# Substitutions in a minibinder against MraZ

The target is the bacterial transcriptional regulator MraZ.

Target sequence: MASFKGKETFSLDNKGRVSLPAKMRKSIPELAENTFVVTRGLDKCIFAYPINEWEEKHKKSLEELNQYDAQNRQFLRRMLECSEDVTLDSQQRITLPKDLLDWAGIESKVTIVGILDHIEFWDPATYDEYMNSCDESFESIASKVMVKPENVSTKE

Starting binder sequence: GREFSKEELREVFAEVEEEAVKKYPEKIARRIASNLLEWIIWTGYPEGAAKIYLHMGKSAYSPEEYEVAEDIAERALERLRKLAS

Structure prediction before any mutation:
């Protein structure tokens, strides 16, 4: 099972290629054959999963959604249209699809972050803003979570 | 209602975001509301988008961020269901 860690910032070349950090490359499962599924992240970033682990984790969730509902099937089609299998080249570079670069707002530099089961690709300024939003306050979030009722009570 | 225009979705999320910033740190609430809105616009299917968003969020978000995402999704879906009825 992959365990990606670390953070580095690199330049993209003019074809959207970037080298992965050496420590992350060493964490790629052999079964993935240096191939990632790249897709939209939850934030304005790109997620990359080793392909063997993407199939294990996300295929099950998609199969659970895909039972017998035409809307679920259409949703899957749209999600998969923005997903792509990308194999590292002989120079250990990953090619990030243009549509995903546009989604993430990535231009000439990319911050690459390991998050245990996947790798994330971010525009550096967007990543800094994301991290600053976390600075706004773990204590403030914890205070609100710790003192409120056992259920979220502000549904109105 | 059966399909929502981008404007309808933005209006719903503006209301949900306003509620969320009263309860959660403003930057986190606004970021997650904006991201989930983009996912719903992208897919055109609010229920499915929210479900997958939260599924991916269990590993990608901290527990605290996940709670914000769950609350925002619940509030937005409830409002959208009312508009569809």
């Amino acid at each position: 099972m992959a365990s990606f860690k670390g953070k580095e910032t690199f330049s993209l070349d003019n074809k959207g290629r970037v080298s992965l950090p050496a420590k992350m490359r060493k964490s790629i499962p052999e079964l993935a054959e240096n191939t990632f599924v790249v897709t939209r992240g939850l934030d304005k970033c790109i997620f990359a999963y080793p392909i063997n682990e993407w199939e294990e984790k996300h295929k099950k969730s998609l199969e659970e959604l895909n039972q017998y509902d035409a809307q679920n099937r259409q949703f899957l089609r749209r999600m998969l249209e923005c997903s792509e299998d990308v194999t590292l080249d002989s120079q250990q570079r990953i090619t990030l699809p243009k549509d995903l670069l546009d989604w993430a707002g990535i231009e000439s530099k990319v911050t690459i972050v390991g998050i245990l089961d996947h790798i994330e690709f971010w525009d550096p300024a967007t990543y800094d803003e994301y991290m600053n939003s976390c600075d706004e306050s773990f204590e403030s979030i914890a205070s609100k979570v710790m003192v409120k009722p056992e259920n979220v009570s502000t549904k109105e | 209602g059966r399909e929502f225009s981008k404007e309808e979705l933005r209006e719903v999320f503006a209301e949900v975001e306003e509620e969320a910033v009263k309860k959660y740190p403003e930057k986190i609430a606004r970021r997650i509301a904006s991201n989930l809105l983009e996912w719903i616009i992208w897919t055109g299917y609010p229920e499915g988008a929210a479900k997958i968003y939260l599924h991916m969020g269990k590993s990608a978000y901290s527990p605290e961020e996940y709670e914000v995402a769950e609350d925002i999704a619940e509030r937005a879906l409830e409002r959208l269901r009312k508009l569809a009825s």

Every structure and binding outcome described here comes from computational prediction, not from measurement.

## 1. E65D

E65, in helix 4 of the binder, only grazes target Y130 and C134. Shortening it to aspartate is predicted to be tolerated, with no clear change in affinity. D65 hydrogen bonds to target S137, which apparently adds little. The starting design remains the parent sequence.

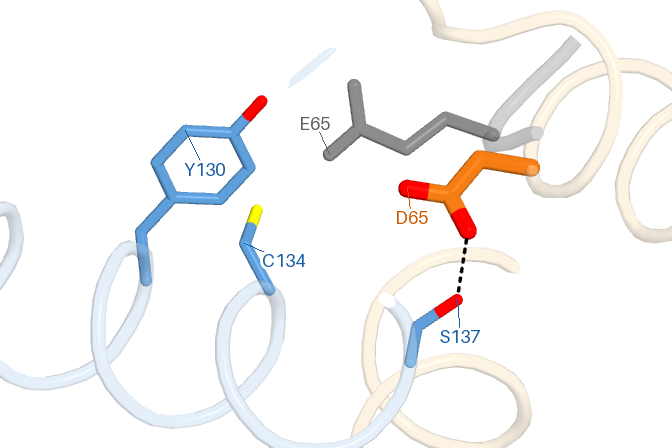
E65D near target Y130, C134 and S137, with the old side chain in gray, the new one in orange and target residues in blue. The close-ups each come from a single predicted structure, whose polar contacts are dashed; some don't hold up in repeat predictions, and the text doesn't count them.

## 2. K27A

Binder K27, in helix 2, rests against target S133 and E136. Cutting it back to alanine leaves predicted affinity about the same. A27 still touches S133, so the lysine's charge and reach toward E136 seem dispensable. The substitution is not carried forward.

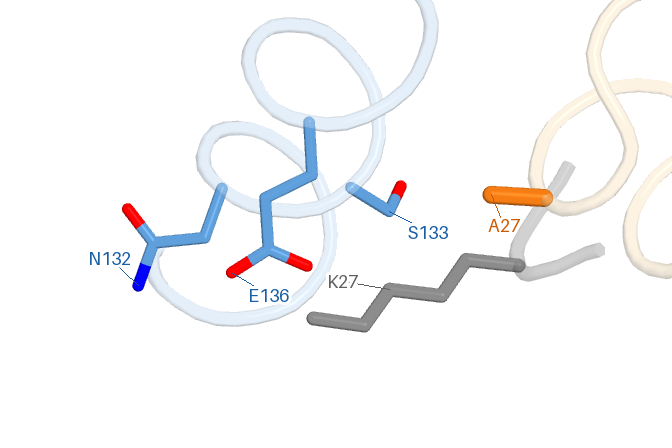
K27A beside target N132, S133 and E136.

## 3. R31S+W42R

Both positions lie in binder helix 2. R31 forms a salt bridge with target D43, leans on Y130 and hydrogen bonds to S133, while W42 lies against target R40, M79 and C82.

The pair is predicted to be damaging and is dropped. The mutant cannot be placed reliably on the target, so there are no new contacts to interpret, and this result alone cannot assign the loss to either substitution.

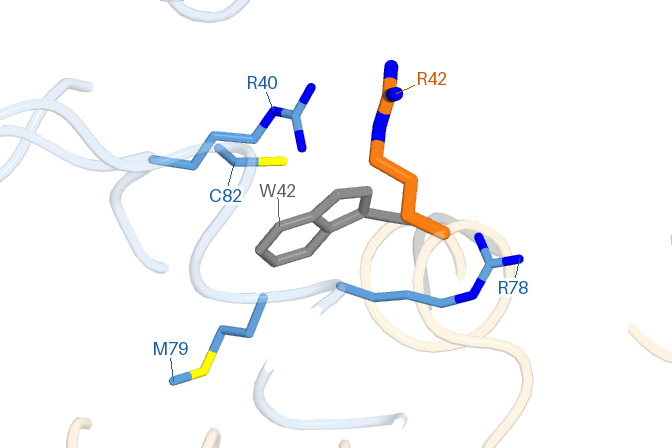
The W42R substitution with target R40, R78, M79 and C82.

## 4. E64H

In binder helix 4, E64 makes marginal contact with target I141. Histidine here brings neither a predicted gain nor a loss. H64 sits more fully against I141, binder P25 picks up target S140, and binder N35 gains a hydrogen bond to the backbone of target L42. Extra contacts evidently need not improve a design, and the parent sequence stays.

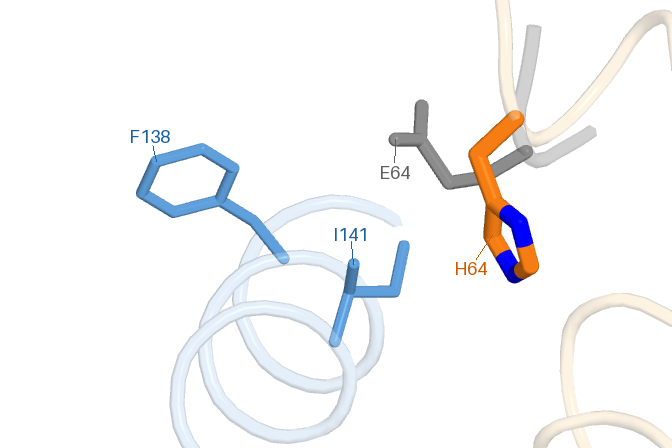
E64H next to target F138 and I141.

## 5. R31E

This substitution reverses the charge of binder R31, the partner of target D43, Y130 and S133. It is expected to reduce affinity and is not kept. The prediction gives no dependable binding arrangement, but a likely cause is that glutamate replaces a salt bridge to D43 with repulsion between two acids.

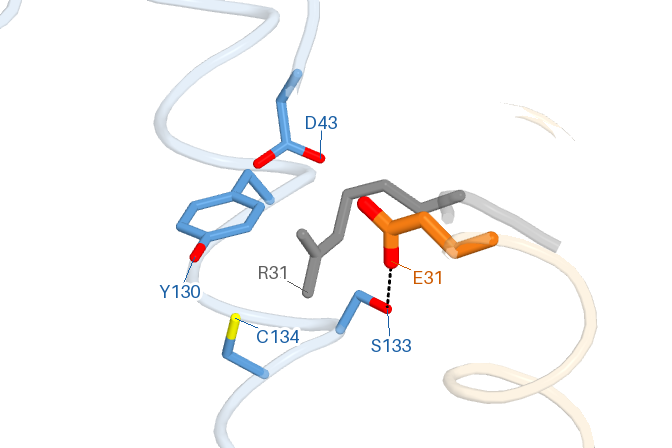
R31E with target D43, Y130, S133 and C134.

## 6. I52F

I52, in binder helix 3, meets a hydrophobic patch formed by target L65, F75 and M79. Phenylalanine gives a predicted gain, and this mutant becomes the parent sequence.

F52 keeps target F75 and M79 and touches L62 in place of L65. Nearby, binder W42 gains contact with target R78, binder A49 meets target F75, and binder H55 hydrogen bonds to target H58. The larger, flat ring probably fills the patch better than the branched isoleucine, helping its neighbors settle onto the target.

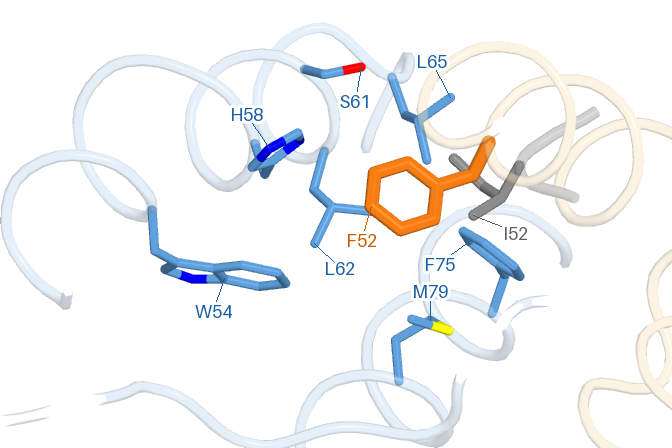
I52F among target H58, L62, L65, F75 and M79.

## 7. E64L

In the new parent sequence, binder E64 has no persistent contact with the target. Leucine is predicted to be neutral and is not adopted. L64 finds no lasting partner either, which would explain why exchanging a charge for a hydrophobic group matters so little.

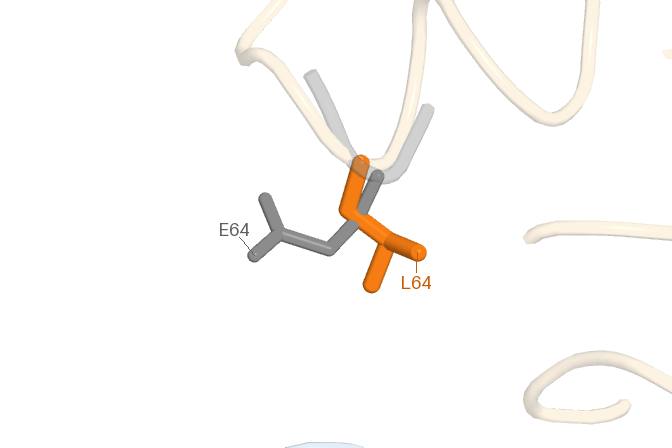
E64L, with no target residue near enough to be shown.

## 8. Y53I+E65Y

Binder Y53, in helix 3, lies against target L42 and hydrogen bonds to its backbone, while binder E65 skims target Y130 and C134. Replacing both produces a large predicted loss, so the parent sequence stands.

I53 still touches L42, but its side chain cannot form the hydrogen bond. Y65 now presses against Y130 and C134. The salt bridge from binder R31 to target D43 disappears, as do the contacts of binder W39 with target L42 and binder K27 with target E136. Either the missing hydroxyl at 53 or the added bulk at 65 could unsettle this region, and the mutant does not separate them.

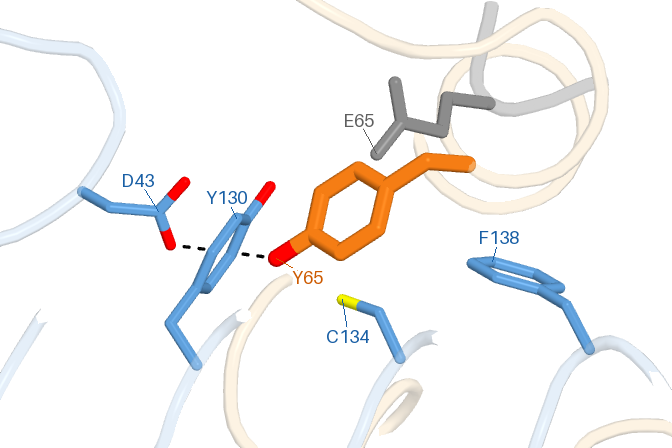
The E65Y substitution near target D43, Y130, C134 and F138.

## 9. N35L

N35, in binder helix 2, contacts target L42 and D43 and hydrogen bonds to the latter. Leucine, similar in size but nonpolar, is expected to reduce affinity and is set aside.

L35 keeps only a packing contact with D43. Binder E64 gains target I141, but binder A49 loses target F75 and binder S59 loses its hydrogen bond to target D117. The likely cost is covering a carboxylate with a side chain that offers it no hydrogen bond.

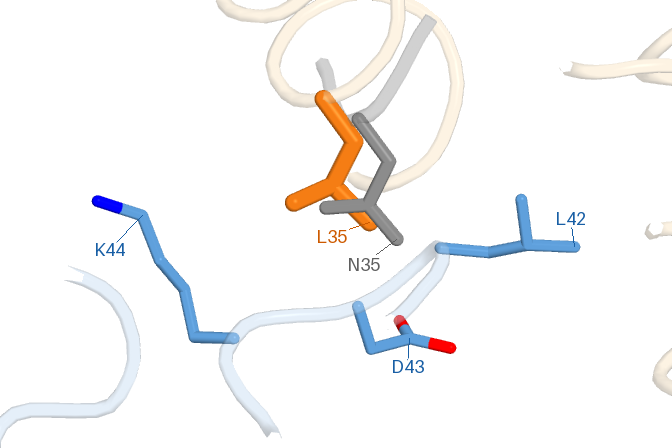
N35L alongside target L42, D43 and K44.

## 10. F52L

Binder F52 sits against target L62, F75 and M79. Exchanging it for leucine is predicted to be damaging, so phenylalanine stays.

L52 touches the same residues, yet binder W42, A49 and M56 lose their respective contacts with target R78, F75 and Y49. Since isoleucine and leucine both fall short of phenylalanine, hydrophobicity alone seems insufficient, and the ring's size and shape probably matter.

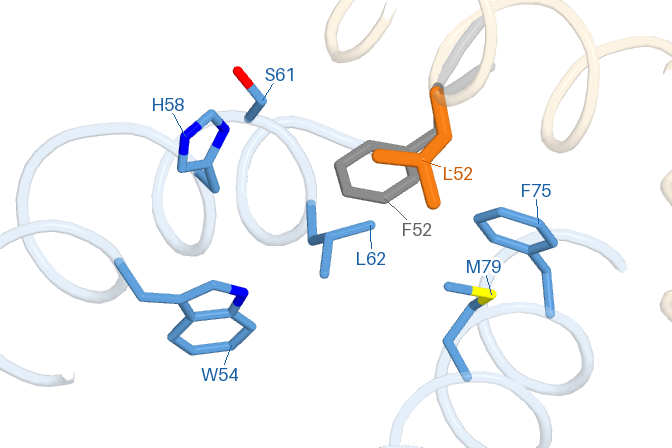
F52L among target W54, H58, L62, F75 and M79.

## 11. W42R

Binder W42 now contacts target R40, R78, M79 and C82, and its backbone hydrogen bonds to R78. On its own, arginine is predicted to be tolerated, without an advantage that would change the parent sequence.

R42 keeps the backbone bond and lies against target R40 and W103, despite the nearby positive charges of target R40 and K44. Binder A49 loses target F75. The contacts do not readily explain why this costs so little. The result points toward R31S as the problem in mutant 3, although that mutant had a different parent sequence.

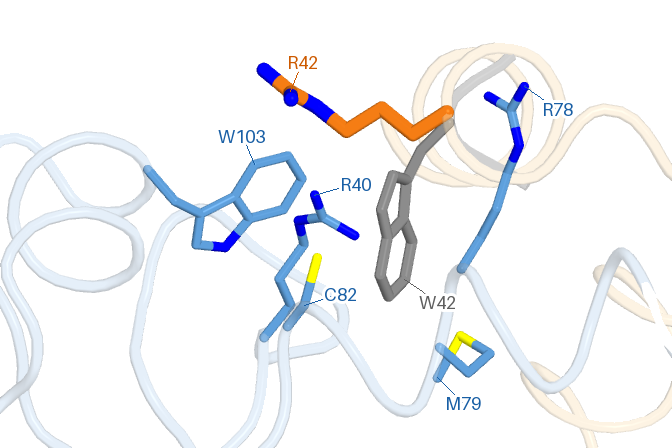
W42R with target R40, R78, M79, C82 and W103.

## 12. R31Y

Here tyrosine replaces binder R31, which pairs with target D43 and also engages Y130 and S133. The outcome is a predicted loss, and arginine is retained.

Y31 preserves contact with Y130 but has neither the salt bridge nor the S133 hydrogen bond, and binder A49 again leaves target F75. Every mutant lacking R31 has fared worse, suggesting that a positive charge reaching D43 matters beyond simple packing.

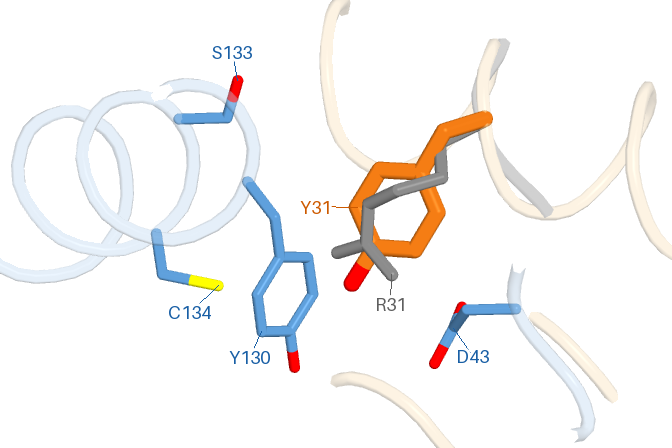
R31Y beside target D43, Y130, S133 and C134.

## 13. A60K

A60, at the end of binder helix 3, sets its methyl group against target F47. Lysine is expected to reduce affinity and is not carried forward.

K60 touches target L42 and F47 and even forms a salt bridge with target E120, while binder S59 loses its hydrogen bond to target D117. Fitting a long, charged side chain into this partly hydrophobic spot may cost more than the salt bridge returns.

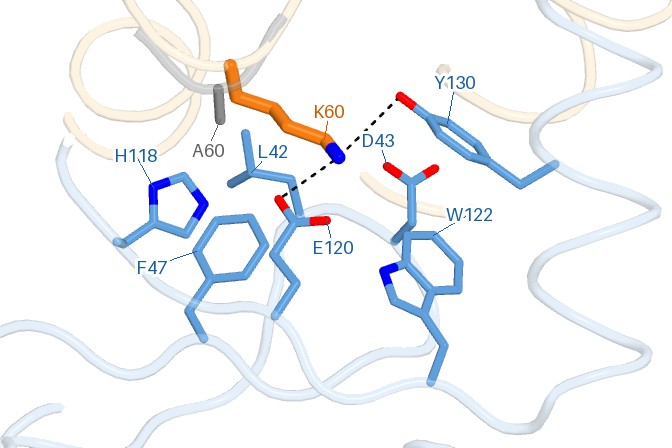
A60K near target L42, F47, H118 and E120.

## 14. Y61V+E65K

Binder Y61, in the loop after helix 3, rests on target L42, and binder E65 lightly brushes target Y130 and C134. Together the substitutions are predicted to be severely damaging, and both are discarded.

V61 scarcely reaches L42, while K65 hydrogen bonds to Y130. Binder W39 also loses target L42, and binder A49 loses target F75. Poorer coverage of L42 is a plausible cause, as in mutant 8, but both mutants also alter position 65, so neither isolates the loss of a tyrosine.

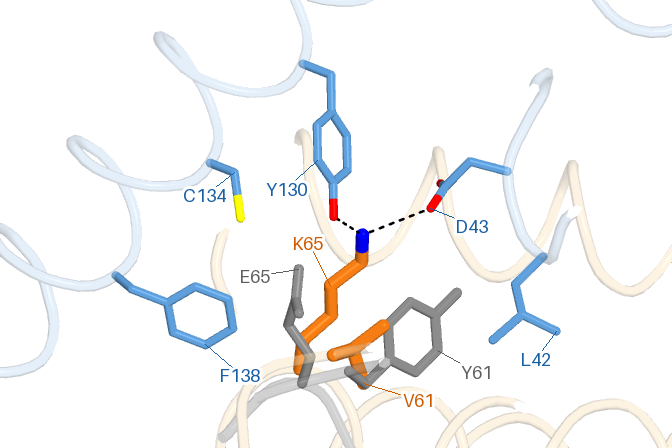
Y61V+E65K with target L42, D43, Y130, C134 and F138.

## 15. G48A

G48, in binder helix 3, has only slight contact with target F75. Alanine is expected to enhance affinity, and it joins I52F in the parent sequence.

A48 meets target N72 and F75, and farther away binder E64 gains target I141. The methyl group probably fills a small gap. Alanine also favors helices more than glycine does, which may steady this segment.

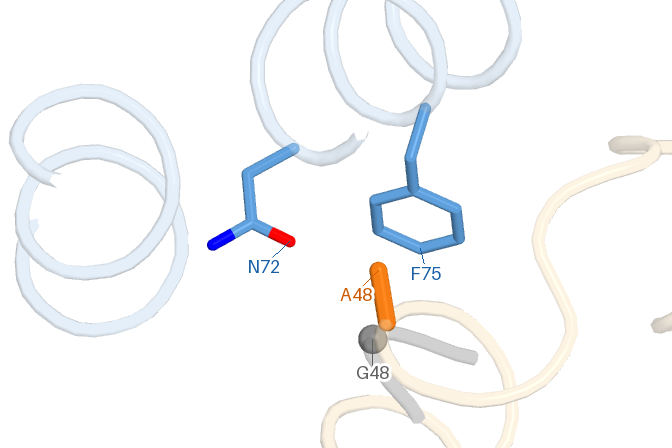
G48A next to target N72 and F75.

## 16. Y45N+K58E

Binder Y45, in the loop before helix 3, lies against target Q71, Q74 and F75, whereas binder K58, within that helix, has no consistent target partner. The combination is predicted to be advantageous, and both substitutions are kept.

N45 still touches Q71 and F75, and hydrogen bonds to target N72 and the Q71 backbone. E58 makes no lasting contact. Binder E38 gains a salt bridge with target K44, binder A48 and H55 reach target L65 and K57 respectively, and binder E64 loses target I141. The compact amide may suit this polar spot, but E58 could contribute through longer-range electrostatics, so neither can be credited alone.

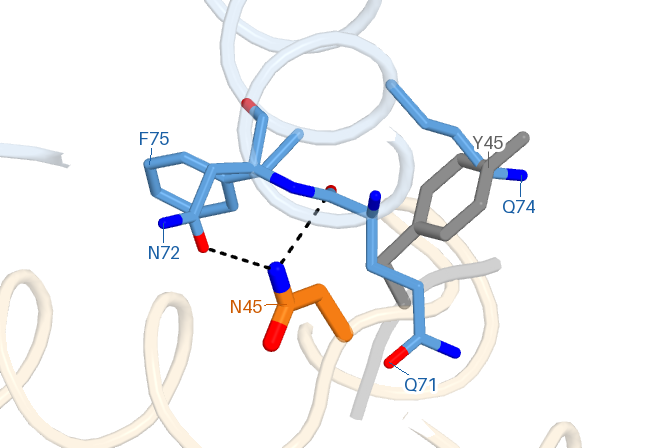
The Y45N substitution with target Q71, N72, Q74 and F75.

## The resulting design and what MraZ wants from a binder

The best design carries Y45N+G48A+I52F+K58E, with a large predicted gain over the start and a confidently modelled interface.

Final sequence: GREFSKEELREVFAEVEEEAVKKYPEKIARRIASNLLEWIIWTGNPEAAAKFYLHMGESAYSPEEYEVAEDIAERALERLRKLAS

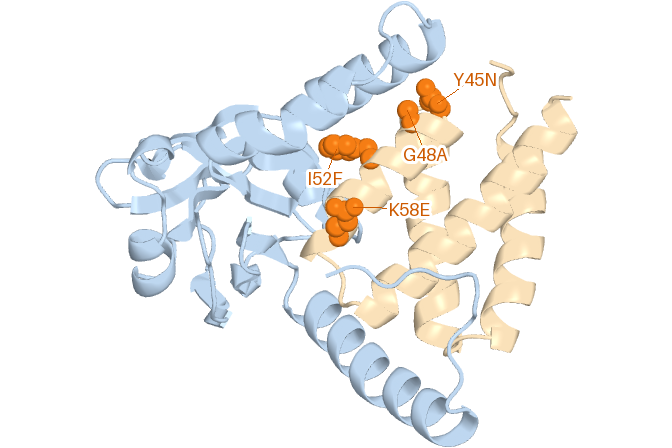
The final complex, with the target in pale blue, the binder in pale orange and side chains that differ from the start as orange spheres.

At the target's hydrophobic patch of L62, L65, F75 and M79, the predictions favor a close fit: phenylalanine over leucine or isoleucine at binder position 52, and alanine over glycine at 48. Beside it, they favor a hydrogen-bonding asparagine at 45 facing target Q71 and N72, at least together with binder E58.

At the target loop containing L42, D43 and K44, they favor polar partners for D43, namely binder R31 and N35. In the best design, binder E38 also pairs with target K44, and binder W39, Y53, M56 and Y61 surround target L42. Against target F47, a small alanine at binder position 60 is preferred to lysine.

The predictions argue against removing the partners of target D43, and most strongly against the paired changes that replace binder Y53 or Y61 along with E65. Binder positions 27, 42 and 64 tolerate the single substitutions tried, as does 65 with aspartate, but none of these offers a predicted gain.